Substitutions in a nanobody against a bacterial anti-sigma factor antagonist

The target is a bacterial anti-sigma factor antagonist, with the sequence: MQQITTGDFQVIDNCLMIRLPEEIDHHGAGIICENADKYLLREDVGNVVFDFENTRFMDSSGIGLIMGRYRKISCFGGRVYAIHVDRQIQKIFRLSGLNKIVEVLES

The starting nanobody, numbered sequentially along its chain, is: EVQLVESGGGQVETGGSLRLSCQASGSVSRIPVEAWFRQRPGKEREFVATIWIALESPTYGSSVKGRFTISRDNAKSTVYLQMNSLKPEDTAVYYCYAKMLRRRSWGQGTQVTVSS

The two are predicted to dock like this:
Amino acid sequence: MQQITTGDFQVIDNCLMIRLPEEIDHHGAGIICENADKYLLREDVGNVVFDFENTRFMDSSGIGLIMGRYRKISCFGGRVYAIHVDRQIQKIFRLSGLNKIVEVLES
Amino acid sequence: EVQLVESGGGQVETGGSLRLSCQASGSVSRIPVEAWFRQRPGKEREFVATIWIALESPTYGSSVKGRFTISRDNAKSTVYLQMNSLKPEDTAVYYCYAKMLRRRSWGQGTQVTVSS
């Protein structure tokens, strides 16, 4: 039995809200991708919001998770947003180029 | 308006194969994602497989992974579900599904029956 806290998902208005876990590693990112993709099939989902409130660390797997959802949601003309982005995560966004595709919102 | 028509259902013995087709018609340009769902007797409709058309990126439900393959023929606007190593548990009505911006379409369904 696999007991993994890999994020919480909620659809609010037209947005899939994804509360990310404390660490985003290779295994966790894969599970988050699979679950998020099921929500992307819903007709009432056209945008994605990543919530970093609980997130302390993110590696290249996390970057890939965000990039992949951007590519998919862009097929609908939708946007990807991030909230609760602290200084450390913001630096990762700039170094990886995610700041060019993710809109960071003031929460 | 997009209309989806499934075909290829029928009866097959355990271990057999079937290939389902879903042909889209109407305003069919730029369907971003198509999927198959199924409904077993007395159960809720469940996810089987999906394909993101422009990304050629298929995803499968855990119960069918390795046995089913989703693909698309862009020229015919047709999505296929190749079902191999069929089990009695795969008996269900199979539905084609398409999602577009703020819209979705379901097919009418096609019956698949797998006998012992």

Every structure described here, and every gain, loss or lack of change in binding, is a computational estimate rather than a measurement.

The first step, L101F in the binder's CDR3, gives an equally good predicted binder. Leucine rests against target F76, and phenylalanine keeps that contact while extending to G77. The extra reach brings no evident benefit, so the starting sequence remains the working design.

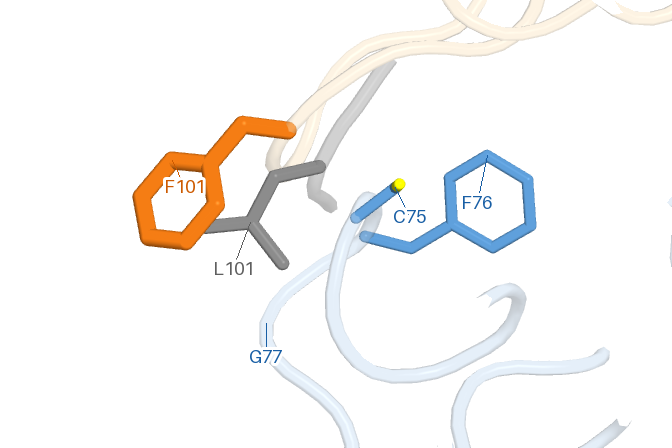
L101F beside target C75, F76 and G77, with the old side chain in gray (overlaid on the new pose), the new one in orange and target residues in blue. Here and below, any dashes link polar atoms that lie close in one sampled model; the text goes by what most predictions agree on, which may be fewer bonds.

Next, P32Y in CDR1 makes a poorer predicted binder. Proline lies against target F76, whereas the tyrosine variant cannot be placed reliably on the target. Proline's compact shape or its restraint on the loop may matter, and it stays.

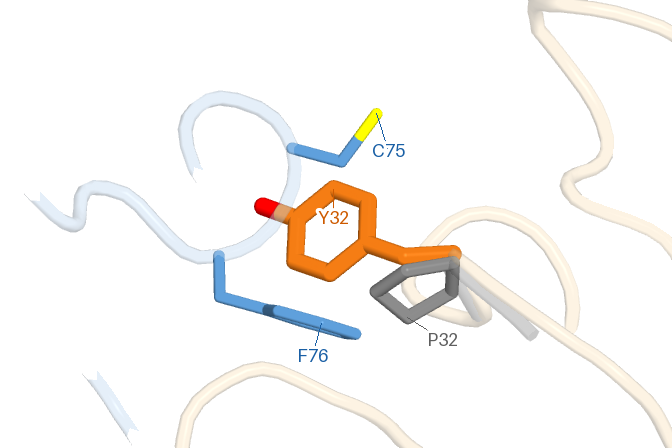
P32Y with target C75 and F76.

With Y97W in CDR3, the nanobody is a poorer predicted binder. Tyrosine hydrogen-bonds to the backbone of target L41; with tryptophan, the binding geometry is uncertain. The larger ring lacks a hydroxyl and plausibly cannot reproduce that bond, so tyrosine is retained.

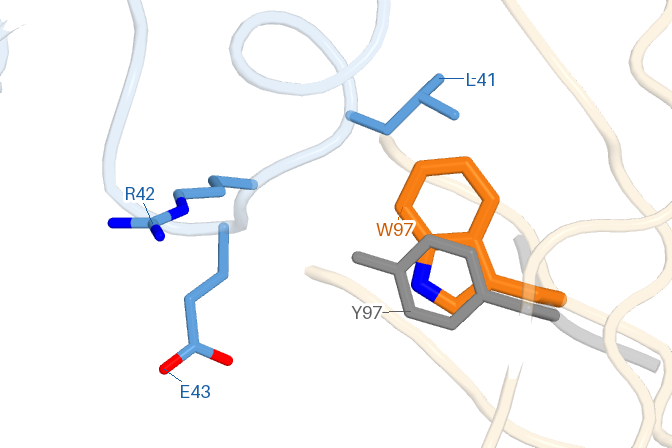
Y97W with target L41, R42 and E43.

R102N, also in CDR3, leaves the design neither a better nor a poorer predicted binder. Arginine only grazes target N14 and E43, and asparagine grazes E43 alone. This peripheral position seems to contribute little, and the substitution is not adopted.

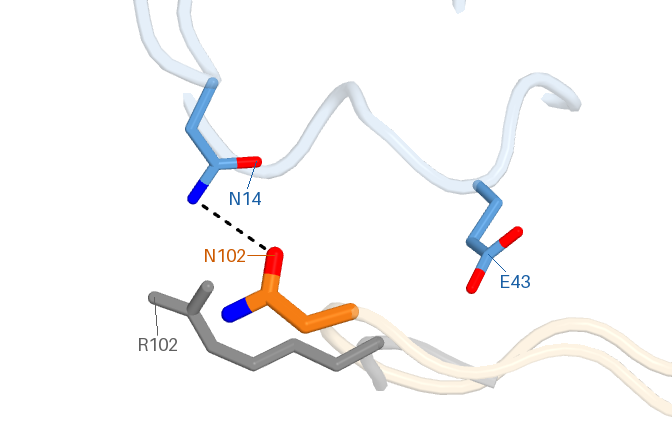
R102N with target N14 and E43.

Pairing T50I in CDR2 with Y97F in CDR3 yields a poorer predicted binder. Beforehand, T50 touches target L41 and Y97 bonds to its backbone; afterwards, no dependable arrangement emerges. Loss of the tyrosine hydroxyl would fit the Y97W result, but isoleucine might also crowd L41, and the effects cannot be separated. Both are dropped.

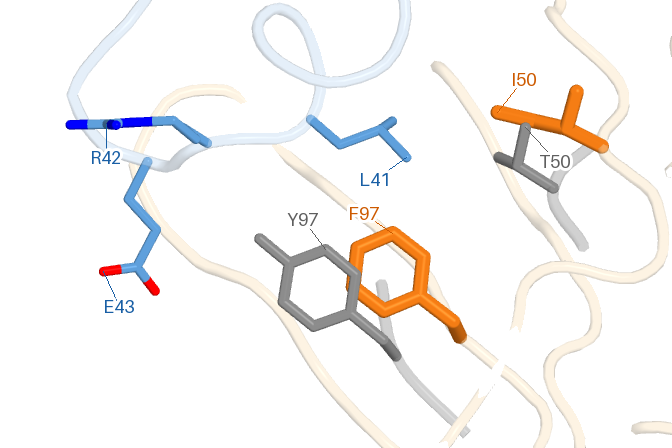
T50I and Y97F with target L41, R42 and E43.

S57D in CDR2 produces a better predicted binder. Serine hardly reaches target K72, while aspartate sits against it and forms a salt bridge. Placing a negative carboxylate beside the positive lysine is the likely source of the gain. D57 enters the working design.

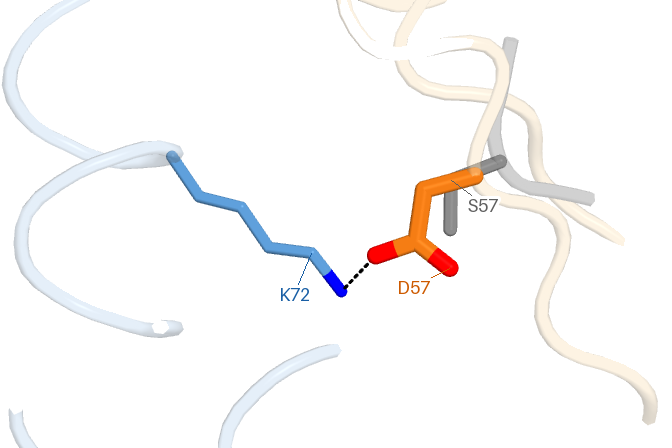
S57D with target K72.

On this new background, P32Y again gives a poorer predicted binder. Here both proline and tyrosine contact target C75 and F76, so the contacts do not explain the loss. An effect on the shape of CDR1 would fit both attempts, and proline is kept.

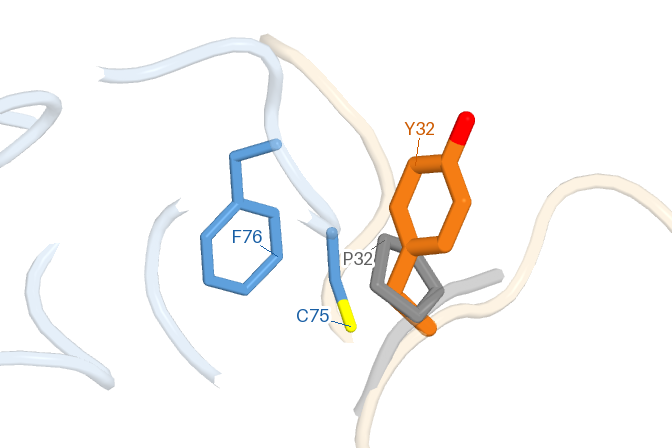
P32Y with target C75 and F76.

The CDR3 substitution K99R results in a better predicted binder. Lysine hydrogen-bonds to the backbone of target L40, R42 and V45 and lies against L41, R42 and F76. Arginine preserves all of this and also reaches E43. Its broad, positively charged guanidinium group probably suits the cluster of backbone carbonyls and the nearby glutamate. R99 is carried forward.

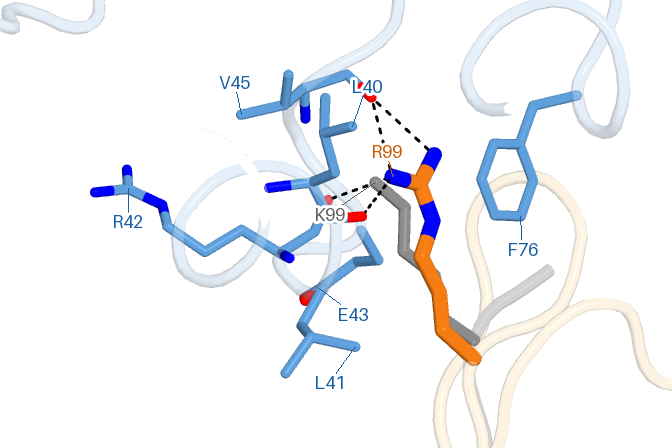
K99R with target L40, L41, R42, E43, V45 and F76.

After A35G in CDR1, the design is a poorer predicted binder. The alanine methyl group touches target L41, and glycine makes no lasting contact, although binder L55 now reaches target C75. Removing the methyl may leave a gap beside L41 or loosen the nanobody's own backbone. Alanine stays.

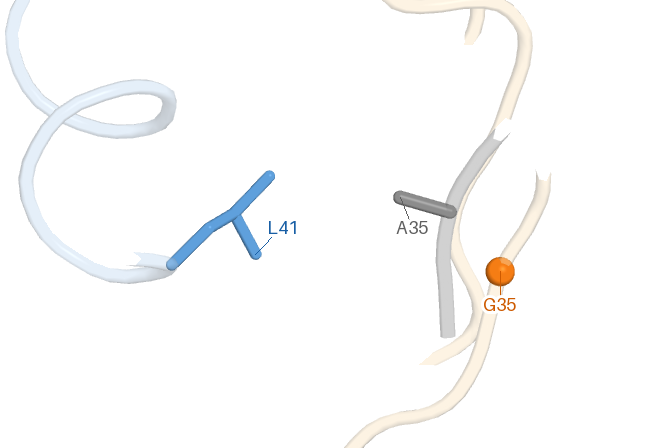
A35G with target L41.

Together, D57Q and T59H in CDR2 make a far poorer predicted binder. In the working design, D57 forms its salt bridge with target K72, while T59 touches target E34 and hydrogen-bonds to target D37. The variant has no trustworthy placement. Glutamine gives up the charge pairing and histidine adds bulk, so either or both could be responsible. Neither is kept.

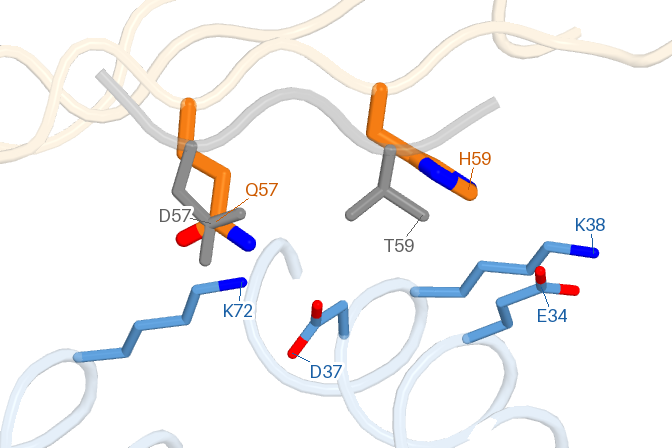
D57Q and T59H with target E34, D37, K38 and K72.

A far poorer predicted binder comes from R99W in CDR3. Of arginine's contacts, tryptophan keeps only target F76, losing the backbone bonds to L40, R42 and V45. Binder L101 also loses touch with F76. A rigid, uncharged ring apparently cannot replace a flexible hydrogen-bond donor here, and arginine remains.

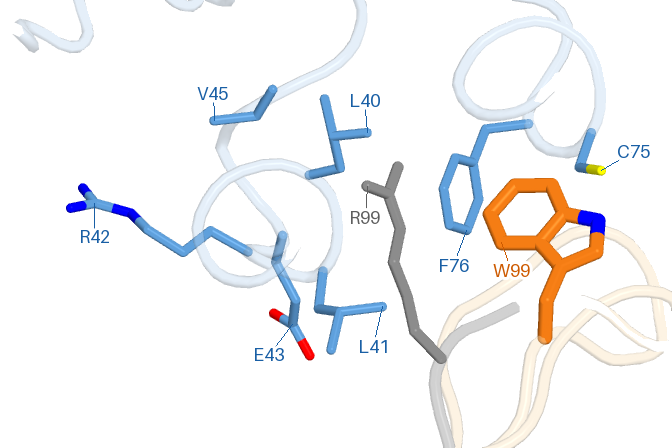
R99W with target L40, L41, R42, E43, V45, C75 and F76.

Combining T59S in CDR2 with R99K in CDR3 gives a poorer predicted binder. Serine does not maintain threonine's contacts with target E34 and D37. Lysine keeps the backbone bonds but loses target E43, while binder L55 gains target C75. The result agrees with the earlier advantage of arginine, though this step alone cannot apportion the loss. The working design is unchanged.

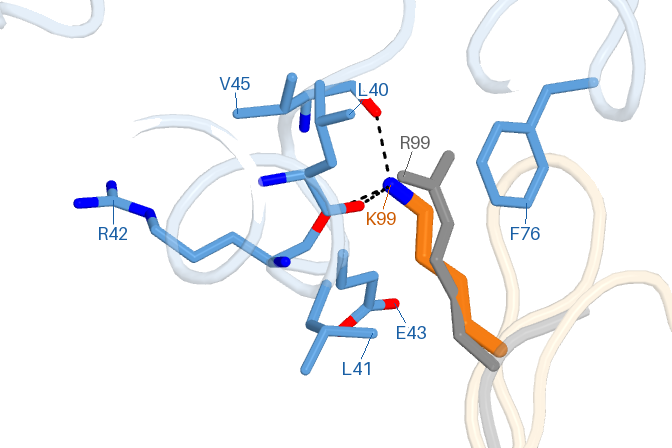
R99K with target L40, L41, R42, E43, V45 and F76.

With R104G in CDR3, the nanobody is about as good a predicted binder as before. Arginine lies against target E43 and forms a salt bridge, whereas glycine hydrogen-bonds to E43 through its own backbone. The new bond may compensate, or the salt bridge may be worth little, as is common for solvent-exposed pairs. The working design keeps R104.

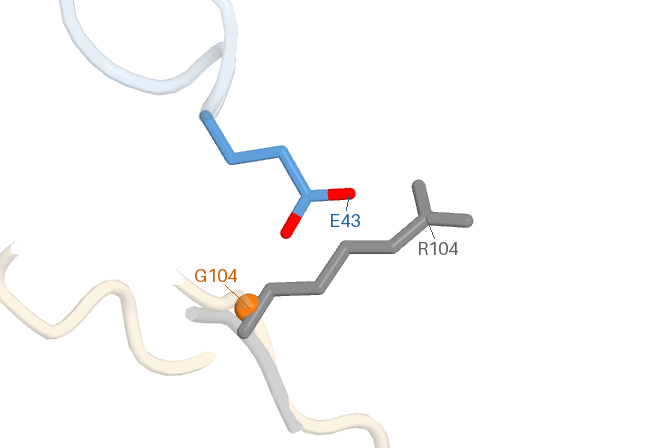
R104G with target E43.

R99S in CDR3 makes the design a far poorer predicted binder. Arginine's network shrinks to contact with target L41 and a hydrogen bond to its backbone, although binder L55 picks up target C75. Serine is presumably too short to reach the other carbonyls. Taken with tryptophan and lysine, this suggests a need for both length and a positive, hydrogen-bonding tip. R99 stays.

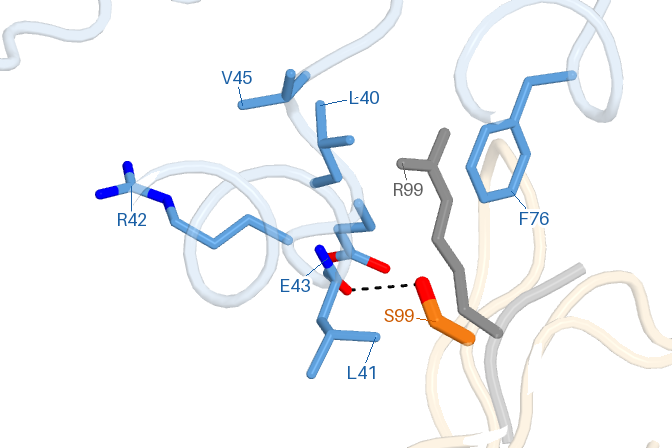
R99S with target L40, L41, R42, E43, V45 and F76.

On its own, T59S in CDR2 gives a comparable predicted binder. Threonine's contact with target E34 and hydrogen bond to target D37 give way to a faint touch on D37. Those interactions therefore look dispensable, which points to R99K as the main cost in the earlier pair. Serine is not adopted.

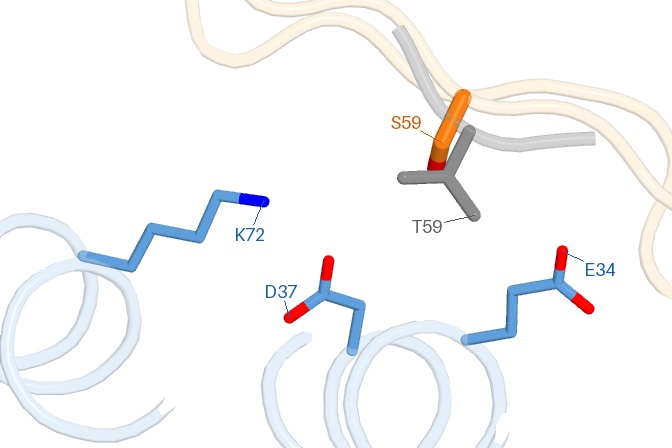
T59S with target E34, D37 and K72.

L55W in CDR2 leaves a similarly good predicted binder. Leucine lies along target R71 and K72, and tryptophan covers both and adds C75. As with L101F, a larger side chain touches more of the target without a clear return, so leucine is retained.

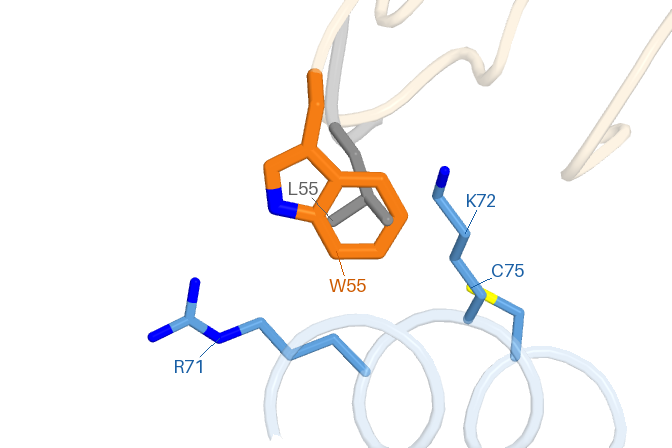
L55W with target R71, K72 and C75.

Introducing P58I in CDR2 together with L101R in CDR3 produces a better predicted binder. Neither proline nor isoleucine at 58 makes a persistent target contact. Arginine at 101 trades leucine's contact with target F76 for light touches on E43, F76 and G77, and binder L55 gains target C75. These contacts do not readily explain the gain, since the C75 contact also appears in poorer variants. Altered CDR2 flexibility or attraction to E43 could contribute, but neither substitution is tested alone. Both join the working design.

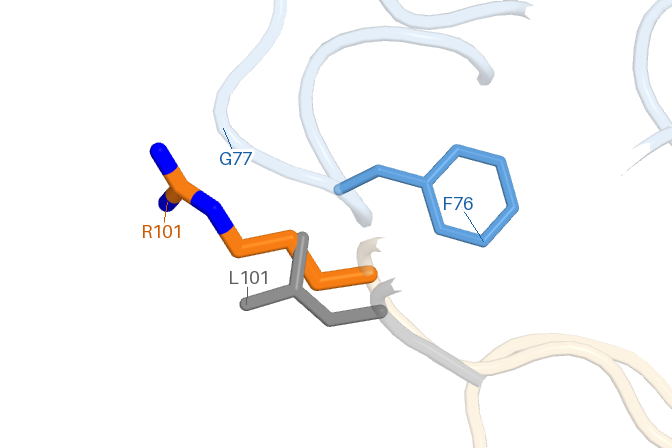
L101R with target F76 and G77.

The best design overall carries S57D, P58I, K99R and L101R. It is a far better predicted binder than the starting nanobody, and its interface is modelled with confidence. Its sequence is: EVQLVESGGGQVETGGSLRLSCQASGSVSRIPVEAWFRQRPGKEREFVATIWIALEDITYGSSVKGRFTISRDNAKSTVYLQMNSLKPEDTAVYYCYARMRRRRSWGQGTQVTVSS

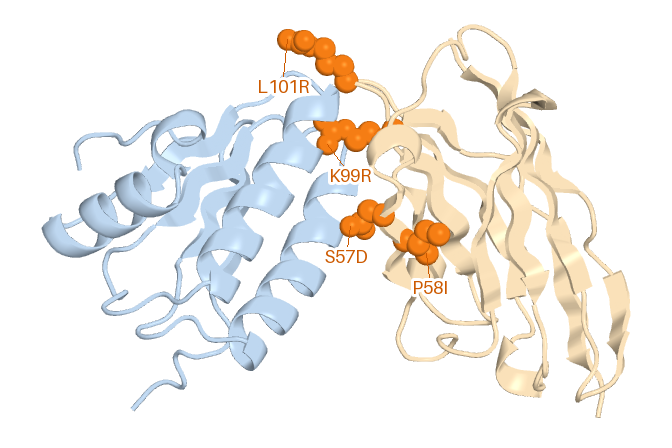
The final complex, with the target in pale blue, the binder in pale orange and the side chains that differ from the start as orange spheres.

The predictions favor a binder that covers the target's hydrophobic helical residues L40, L41 and F76 while satisfying the polar groups around them. Binder V33, F37, F47, T50 and Y97 surround target L41, and P32, V33 and W52 meet target F76, with W52 also reaching L40, K72 and C75. Several of these binder residues are never varied, so their roles rest on the modelled structure alone. Among those tested, proline at 32, alanine at 35 and tyrosine at 97 are preferred.

The clearest preference is at binder position 99, where a long, positive side chain bonds to the backbone of target L40, R42 and V45, and arginine does better than lysine. At binder position 57, the predictions favor aspartate opposite target K72. They also favor I58 and R101 as a pair, with their separate contributions unknown.

The substitutions to avoid, on these predictions, are a short or bulky aromatic side chain at 99, tyrosine at 32, glycine at 35, tryptophan at 97, and the pairs T50I with Y97F and D57Q with T59H. Larger aromatic side chains at binder positions 55 and 101 offer no expected gain, while the smaller residues tried at 59, 102 and 104 carry little expected cost.